Student: A lone tryptophan sits among glutamates on the strands of this target, a HicB family protein from Bacillota. How does a nanobody fit around it?

The target sequence: MLKTYPAIFHKEGTGYWVEFPEFGGGTEGKNIDEAMKNAREILENVLASYIDEGMALPTPSDILKIEVLDGFVSMIQIDPAPFVRSNKALGKM

The starting nanobody: QVQLQESGGGLVQAGGSLRLSCAASGYPFSKLLMAWYRQAPGKEREFVAAIDFADWQKYADSVKGRFTISRDNAKNTVYLQMNSLKPEDTAVYYCAARLTGGKTTVYYWGQGTQVTVSS

Here is the predicted structure of the unmutated complex.
């Protein structure tokens, strides 16, 4: 099932560093394409970890209520199912 | 209603060190992303460093290797250790905090502390 969460992209030079309001950990990229790719990968892994540990997924923040100082907010949509350990053990990908 | 109080600024010679502190109150410290920004006269405010509740850290390229951000949850305080200071590090340094965990997110700001690096 697809999951969607906001990510805050902070511009720094030609690149970005990225954080998630709902999750610890962040990432970066030397340009927008790399930052977006890395942001999706972080979200996939974090959500898969929540599911593997039986933790409830947090409710996504309203993108319209997120203040951004030095960049922009984008919604990141991914499917965590291929990355969940129980699905890996069953051969689902 | 997060309140932030910076301290530790001052005058230092190039090559020297300073440690800035920012004490936070009015919200659970473990739910804050803490950051340092700086602003030199006539320039836009720029990002310096950030640390989140999971201890993930990010530094601006211009300070990487010289500055270290850290936090002490028992004291509700974030620190910026500034080593190998250069005249271009001269600025007012602001502590900033952002809530995590799905609430309406705004940034809260301290009043700033002056750092002056003489050659």
């Amino acid at each position: 099932m697809l999951k969607t969460y906001p990510a805050i992209f902070h511009k720094e030079g030609t690149g970005y560093w990225v954080e998630f309001p709902e999750f610890g950990g962040g990432t970066e990229g030397k340009n927008i394409d790399e930052a977006m790719k890395n942001a999706r990968e972080i979200l996939e892994n974090v959500l898969a970890s929540y599911i593997d540990e039986g933790m409830a997924l947090p409710t996504p923040s309203d993108i319209l209520k997120i203040e951004v100082l030095d960049g922009f907010v984008s919604m990141i949509q991914i499917d965590p199912a291929p990355f969940v350990r129980s699905n890996k053990a069953l051969g689902k990908m | 209603q997060v309140q932030l109080q910076e301290s530790g600024g001052g005058l230092v010679q190039a090559g020297g060190s300073l440690r800035l502190s920012c004490a936070a109150s009015g919200y659970p410290f473990s739910k804050l992303l803490m950051a340092w920004y700086r602003q030199a006269p006539g320039k836009e405010r720029e990002f310096v460093a950030a640390i989140d509740f999971a201890d993930w850290q990010k530094y601006a390229d211009s300070v990487k290797g010289r500055f270290t951000i850290s936090r002490d949850n028992a004291k509700n305080t974030v620190y910026l250790q500034m080593n190998s200071l250069k005249p271009e590090d001269t600025a007012v340094y602001y502590c900033a905090a952002r809530l995590t965990g799905g609430k309406t997110t705004v940034y809260y700001w301290g009043q700033g502390t002056q750092v002056t690096v003489s050659s």

Tutor: With each chain numbered sequentially, not by an antibody scheme, that residue is Trp17. The binder's Phe47, Ala50, Trp56 and Lys58 gather around it, while its CDR3 loop runs alongside target residues Lys65 to Leu69. Every structure and effect we discuss is a model's prediction, untested by experiment. Each round is compared with the parent, meaning the best design so far.

Student: Should I prioritize a binder carrying p.Arg98Lys, p.Gly102Thr and p.Lys103Gln?

Tutor: No, predicted binding falls sharply. In the parent's CDR3, Arg98 rests against target Ile8 and forms a salt bridge with Glu19, while positions 102 and 103 only graze the target. The variant has no reliable docked arrangement. Lysine keeps the charge but may lack arginine's reach, though the three mutations can't be separated.

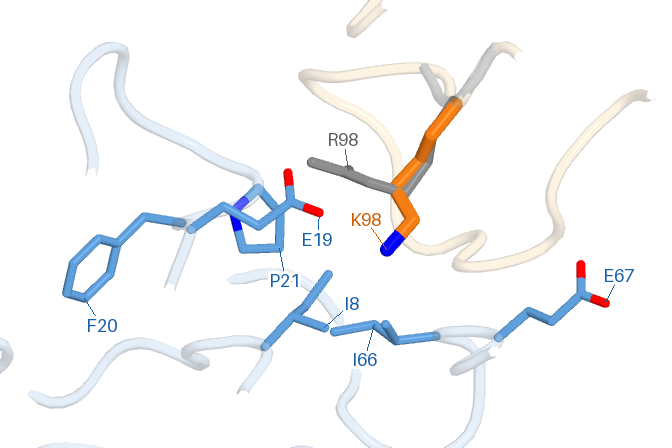
Binder p.Arg98Lys is overlaid on the parent's pose near target Ile8 and Glu19, with the old side chain gray, the new one orange and target residues blue. The close-ups each come from a single predicted structure, whose polar contacts are dashed; the discussion ignores those that don't recur across predictions.

Student: Do p.Trp56Tyr, p.Gly102Gln and p.Thr105Lys render the binder less effective?

Tutor: Yes, far less effective in the prediction, and its placement becomes uncertain. The parent's Trp56, in CDR2, covers target Trp17 and Gly25 to Thr27, hydrogen bonding to the Gly26 backbone. Its Thr105 lies against target Ile66. A smaller ring or a long, charged lysine could disturb either patch.

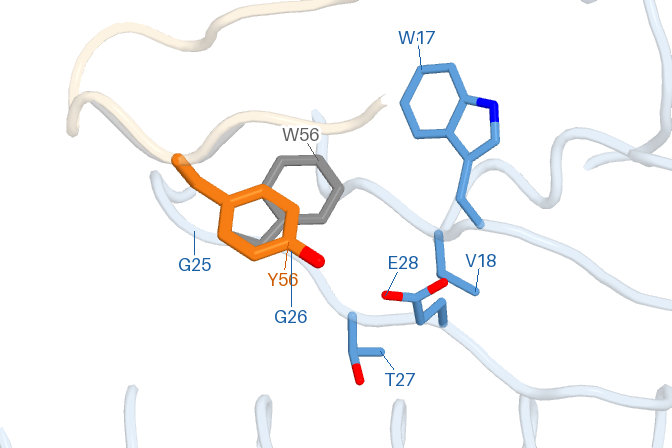
Binder p.Trp56Tyr is overlaid on the parent's pose beside target Trp17, Gly25 and Gly26.

Student: How would p.Trp56Leu, p.Arg98His and p.Thr104Ser change engagement with the target?

Tutor: They are expected to weaken it greatly, and no dependable complex emerges. Leucine lacks tryptophan's flat face, histidine is short and mostly neutral for a partner of target Glu19, and serine drops a methyl group where binder Thr104 meets target Lys65. Any of these could contribute.

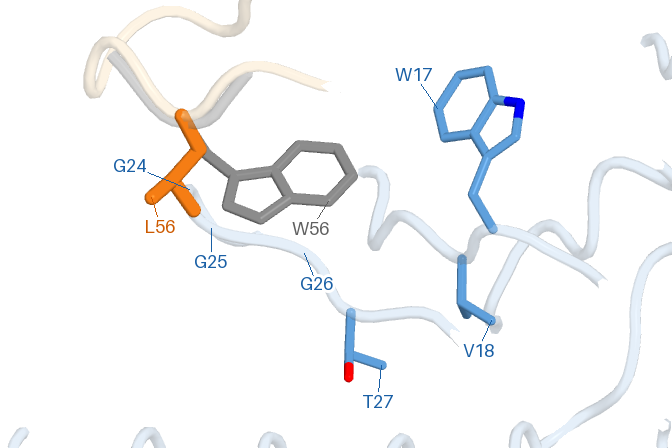
Binder p.Trp56Leu is placed on the parent's pose near target Trp17 and Gly24 to Thr27.

Student: Does the variant with p.Arg98Lys, p.Gly101Thr and p.Thr105Ser lose affinity?

Tutor: Yes, much of its predicted affinity, and its binding mode is unresolved. The bridge to target Glu19 is again at stake. Binder Gly101 also makes a backbone hydrogen bond with target Pro21, and branched threonine might resist a loop shape that glycine adopts easily.

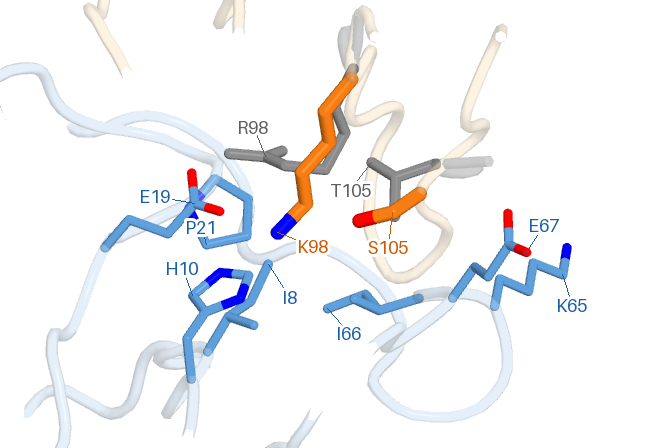
Binder p.Arg98Lys and p.Thr105Ser are overlaid on the parent's pose near target Ile8, Glu19 and Ile66.

Student: Is p.Asp55Gly with p.Trp56Phe and p.Lys58Pro worth prioritizing?

Tutor: No, computed binding drops steeply, leaving no trustworthy pose. The parent's Asp55 has no lasting target contact, but its Lys58 bridges target Glu12 and Glu28 and leans on Trp17. Proline removes that charge and may distort the strand, just as the ring at binder position 56 shrinks.

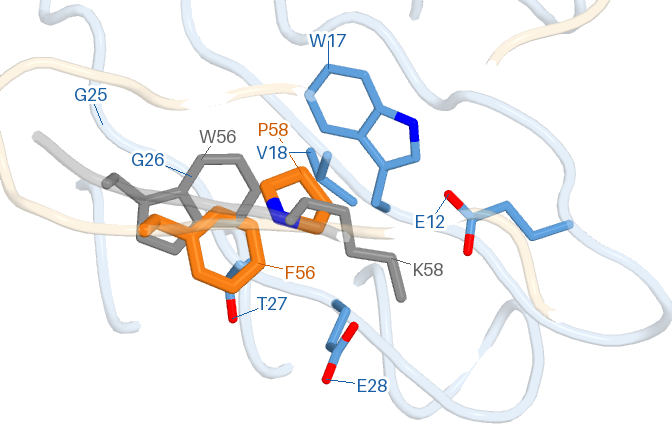
Binder p.Trp56Phe and p.Lys58Pro appear with target Glu12, Trp17 and Glu28.

Student: Do p.Lys103Gly, p.Thr105Ser and p.Val106Arg make binding less effective?

Tutor: No, it is predicted to be more effective, and this variant becomes the parent. Binder Arg106 settles against target Glu67, which valine only brushes. Ser105 keeps threonine's backbone hydrogen bonds with target Lys65 and Glu67 and its contact with Ile66, while position 103 stays peripheral. A long, positive side chain beside a glutamate plausibly helps, but the credit belongs to the set.

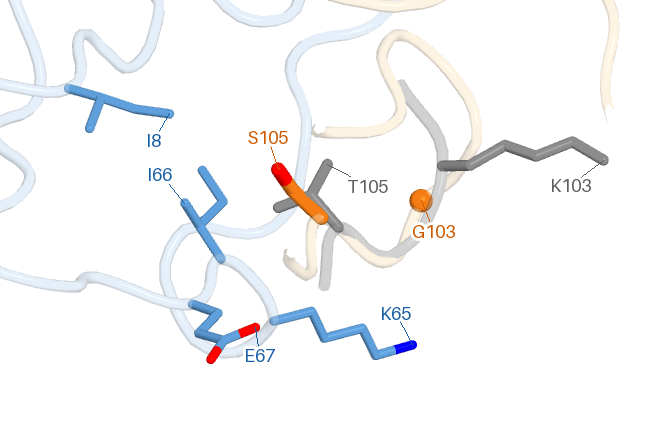
Binder p.Thr105Ser and p.Lys103Gly appear with target Lys65, Ile66 and Glu67.

Student: What would p.Phe53Asn do to engagement?

Tutor: It greatly weakens modelled engagement. Binder Phe53 lies on target Phe23 and Gly24, whereas asparagine finds no stable partner. Despite some new CDR3 contacts, CDR2 loosens: Ala54 leaves target Gly24, Trp56 leaves target Thr27, and Lys58 loses its bridge to target Glu12. The hydrophobic ring probably helps seat the whole loop.

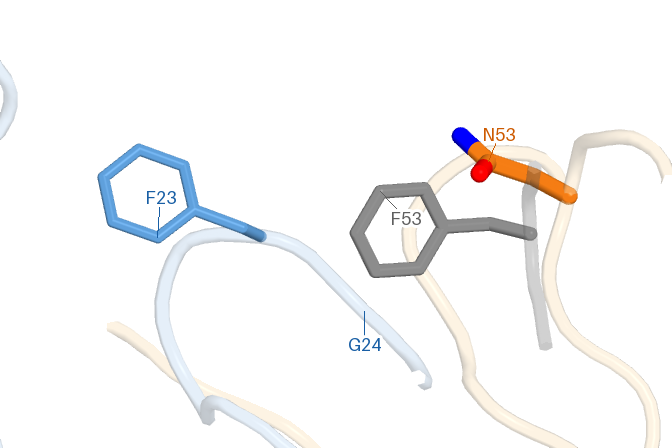
Binder p.Phe53Asn is shown beside target Phe23 and Gly24.

Student: Does p.Trp56Phe on its own cost affinity?

Tutor: Yes, the predicted loss is large, with no convincing fit to the target. This round isolates binder position 56, and being aromatic isn't enough. Target Gly25 and Gly26 have no side chains to shield their backbone, so a broad indole can probably cover both them and Trp17 better than a single ring can.

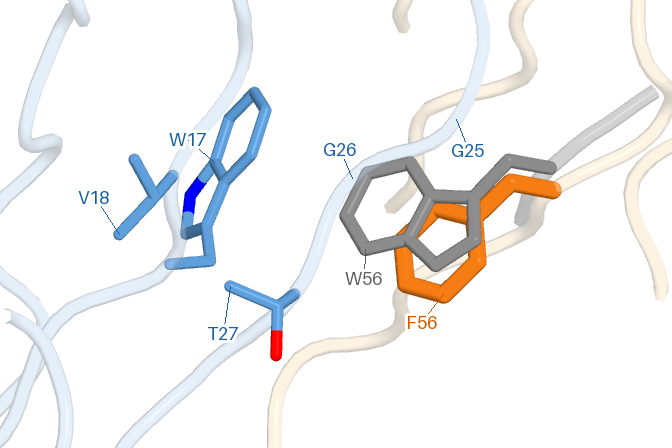
Binder p.Trp56Phe is overlaid on the parent's pose near target Trp17, Gly25 and Gly26.

Student: Should p.Arg98Tyr be high on my list to make?

Tutor: No, expected binding falls a long way, and the binder can't be placed with confidence. Arginine offers a flexible stem to target Ile8 and a positive tip to Glu19. Tyrosine is stiff and neutral, so the missing salt bridge is a likely cause, perhaps along with shape.

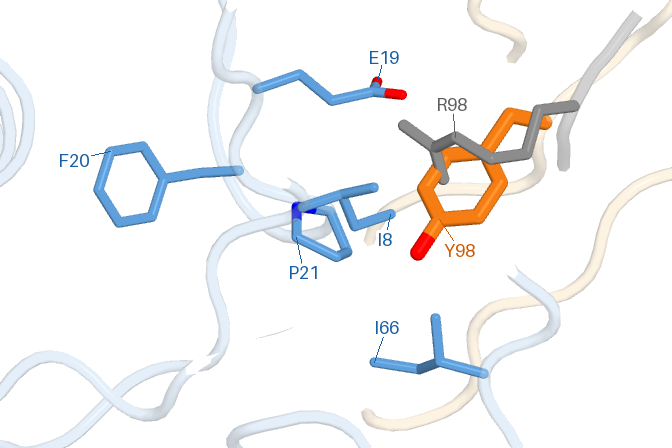
Binder p.Arg98Tyr is shown with target Ile8, Glu19 and Pro21.

Student: Is the binder less effective with p.Trp56Asn?

Tutor: Yes, much less by prediction, with no settled pose. Asparagine can donate a hydrogen bond, as tryptophan does to target Gly26, but it offers little surface to target Trp17 and the glycines. That suggests the indole's breadth matters.

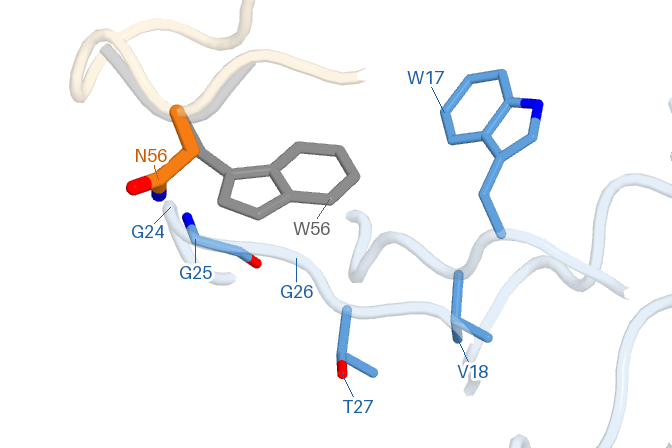
Binder p.Trp56Asn is placed on the parent's pose beside target Trp17 and Gly24 to Thr27.

Student: How does p.Lys58Ser affect engagement?

Tutor: Computed engagement weakens severely, and the docking becomes uncertain. Binder Lys58 does two jobs: its amine pairs with target Glu12 and Glu28, and its side chain lies against target Trp17. Short, uncharged serine seems unable to do either.

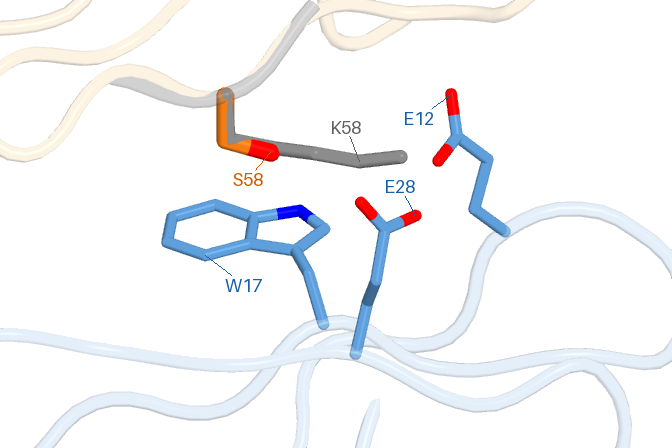
Binder p.Lys58Ser is overlaid on the parent's pose near target Glu12, Trp17 and Glu28.

Student: Is affinity lost with p.Gly103Glu, p.Arg106Lys and p.Tyr107Asn?

Tutor: No, predicted affinity is roughly preserved, and the parent stays. Binder Glu103 remains marginal, and Lys106 only skims target Glu67. Asn107 gives up tyrosine's packing against that glutamate but adds a hydrogen bond to its backbone and still meets target Leu69. Binder Leu33 and Gly102 pick up contacts with target Trp17 and Ser61, respectively, so gains may offset losses.

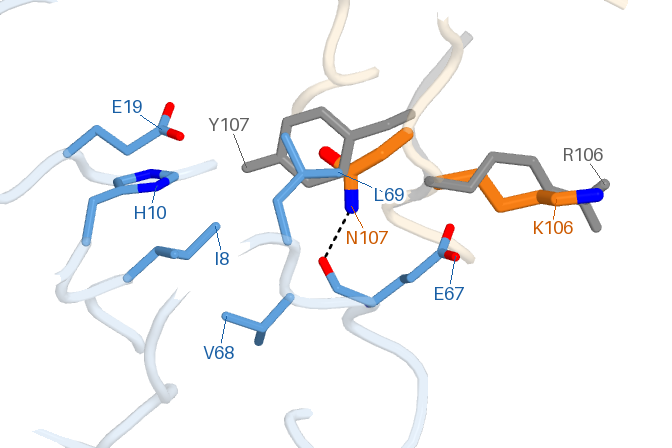
Binder p.Tyr107Asn and p.Arg106Lys appear with target Glu67, Val68 and Leu69.

Student: Should I give p.Ala50Leu priority?

Tutor: Yes, predicted binding rises greatly, making this the new parent. Both side chains touch target Trp17, but the larger leucine probably fills the space beside the ring better. The interface also shifts. Binder Tyr37 gains contact with target Leu69, binder Asp61 with target Glu12, and binder Thr100 hydrogen bonds to the backbone of target Pro21. Binder Leu33 leaves target Glu19, and Trp56 loses target Thr27 and its bond to Gly26, so that bond looks dispensable.

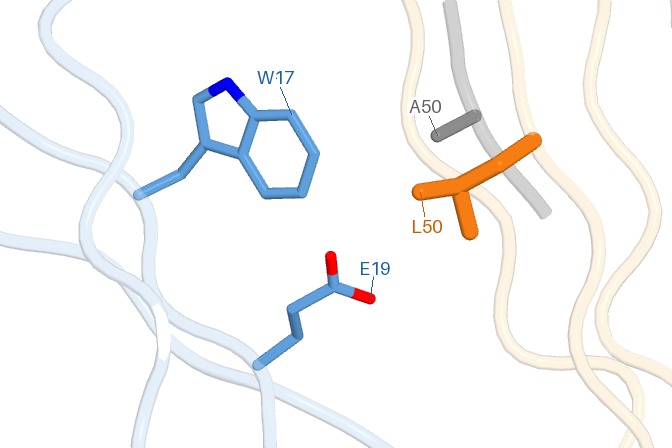
Binder p.Ala50Leu is shown with target Trp17 and Glu19.

Student: Do p.Tyr59Ser, p.Ser105Tyr and p.Tyr107Trp leave the binder less effective?

Tutor: Yes, it is modelled as less effective. Binder Tyr105 adds contacts with target Pro21 and Ser61, and Trp107 adds a hydrogen bond to the backbone of target Glu67. However, position 59 loses a faint touch on target Glu12, and binder Thr100 loses its hold on target Pro21 and Glu22. Perhaps the bulky tyrosine displaces that threonine, though this round doesn't isolate it.

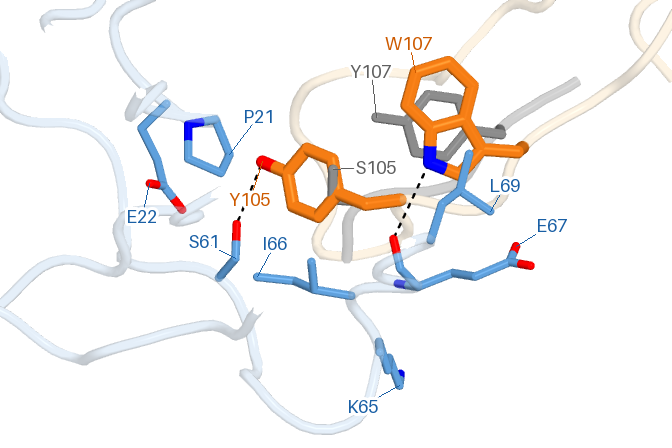
Binder p.Ser105Tyr and p.Tyr107Trp appear with target Pro21, Ser61, Glu67 and Leu69.

Student: How would p.Thr100Ile alter engagement?

Tutor: It is predicted to weaken it sharply. Isoleucine still touches target Glu22, but threonine's packing against target Pro21 and its hydrogen bond to that backbone both vanish. Since both side chains are branched, the small polar hydroxyl is probably what matters.

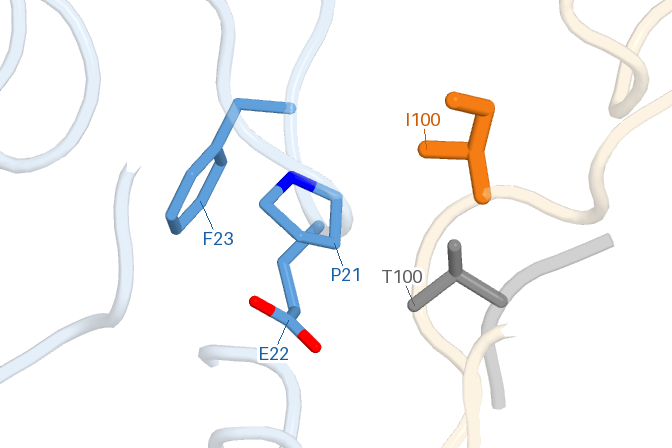
Binder p.Thr100Ile appears near target Pro21 and Glu22, with the parent overlaid on the variant's pose.

Student: Does a variant with p.Arg98Val, p.Gly103Lys and p.Ser105Met lose affinity?

Tutor: Yes, computed affinity drops heavily, and no credible complex results. Valine cannot form a salt bridge with target Glu19. This parent's Gly103 also shares a backbone hydrogen bond with target Asp62, and its Ser105 sits against target Ile66, so larger residues there might add strain.

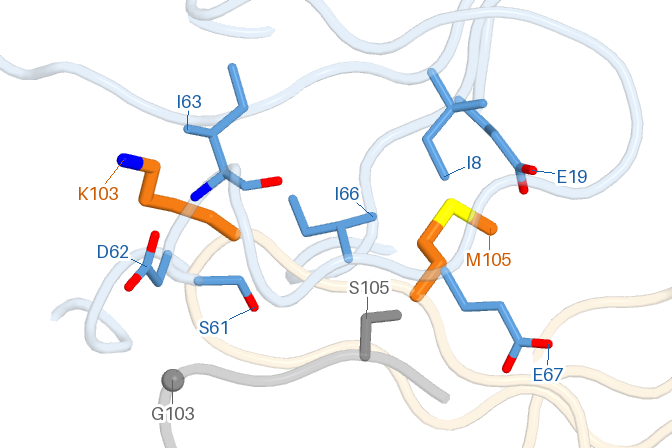
Binder p.Ser105Met and p.Gly103Lys are overlaid on the parent's pose near target Asp62, Ile66 and Glu67.

Student: Would you prioritize p.Asp52Asn with p.Phe53Tyr and p.Trp56Ile?

Tutor: No, binding is expected to fall drastically, and the new contacts can't be determined. In the parent, these three residues cover target Phe23 to Gly26, with binder Asp52 hydrogen bonding to the backbone of target Gly25. Losing the indole could be enough, judging by earlier rounds, so we learn little about the two milder mutations.

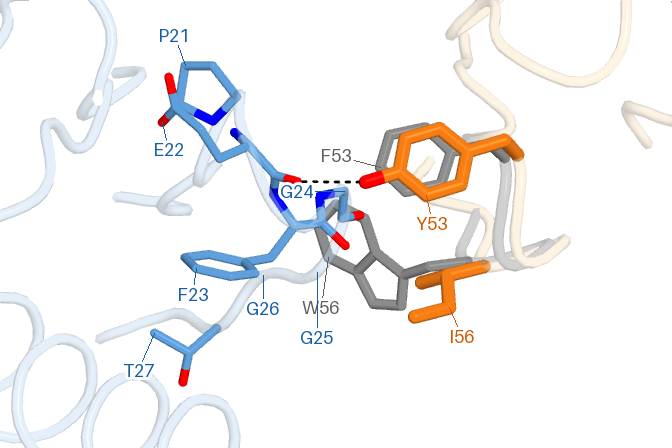
Binder p.Phe53Tyr and p.Trp56Ile are shown along target Phe23 to Thr27.

Student: Does p.Lys58Phe render the binder less effective?

Tutor: Yes, far less in the model, which finds no secure placement. Phenylalanine could in principle lie against target Trp17, but it has no charge for Glu12 and Glu28. With serine also faring badly, positive charge looks more important here than bulk.

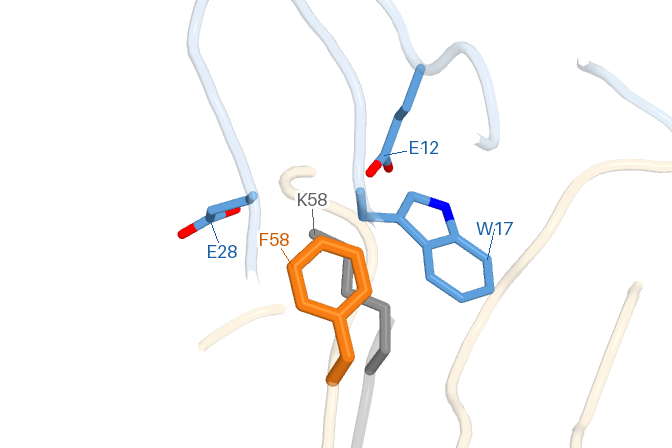
Binder p.Lys58Phe is shown with target Glu12, Trp17 and Glu28.

Student: How would p.Phe29Val, p.Gln57Ile and p.Tyr107Leu change engagement?

Tutor: They strengthen predicted engagement and are carried forward. Binder Leu107 keeps the backbone hydrogen bond and packing with target Glu67, but touches Val68 instead of Leu69. Binder Arg45 now meets target Leu69, Tyr37 rests against target Asp70, and Arg98 bonds to the backbone of target Glu67. The smaller leucine may let these neighbours approach. Binder positions 29 and 57 make no steady contact before or after, so contacts can't explain any part they play.

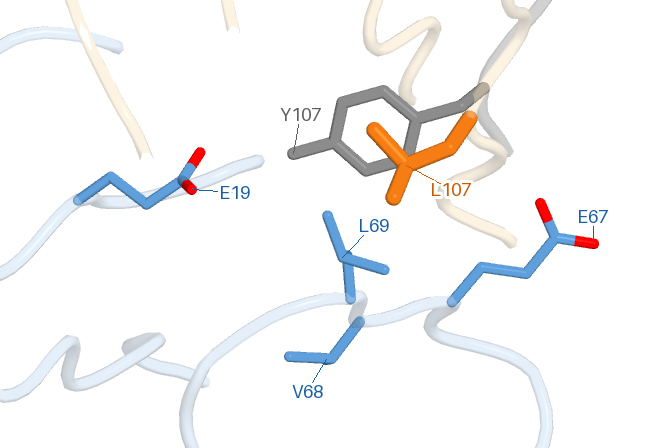
Binder p.Tyr107Leu is shown with target Glu67, Val68 and Leu69.

Student: Which design comes out best overall?

Tutor: That one, with predicted binding far better than the start's. It carries p.Phe29Val, p.Ala50Leu, p.Gln57Ile, p.Lys103Gly, p.Thr105Ser, p.Val106Arg and p.Tyr107Leu, and its interface is modelled with confidence.

Its sequence: QVQLQESGGGLVQAGGSLRLSCAASGYPVSKLLMAWYRQAPGKEREFVALIDFADWIKYADSVKGRFTISRDNAKNTVYLQMNSLKPEDTAVYYCAARLTGGGTSRLYWGQGTQVTVSS

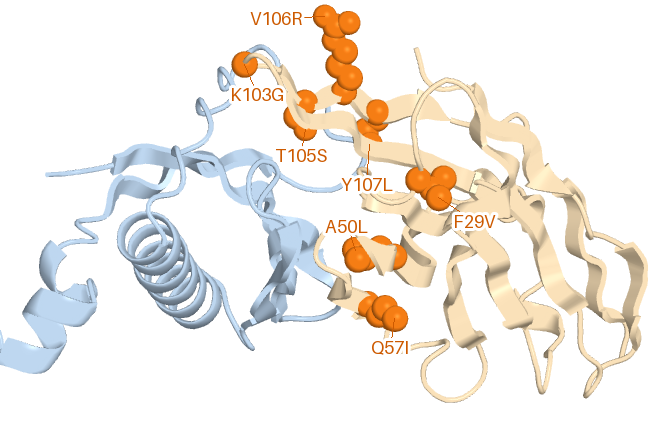
The whole complex shows the target in pale blue and the binder in pale orange, with side chains that differ from the start as orange spheres.

Student: So what does this target want from a binder?

Tutor: The predictions favor generous hydrophobic cover for target Trp17 and the Phe23 to Gly26 stretch: leucine at binder position 50, phenylalanine at 53 and tryptophan at 56. They also favor long, positive side chains facing the glutamates, with binder Lys58 between target Glu12 and Glu28, and binder Arg98 at target Glu19.

In CDR3, they favor threonine at 100 for the backbone of target Pro21, and a loop that pairs its own backbone with target Lys65 and Glu67. Side chains at binder positions 103, 106 and 107 appear more forgiving, while 105 is probably best kept small, although all four change only in combinations.

They argue against shrinking the ring at binder position 56, putting a small polar residue at 53, removing the charge at 58 or 98, or losing the hydroxyl at 100. Be wary, too, of bulk in CDR3 that gains new contacts at the expense of existing ones.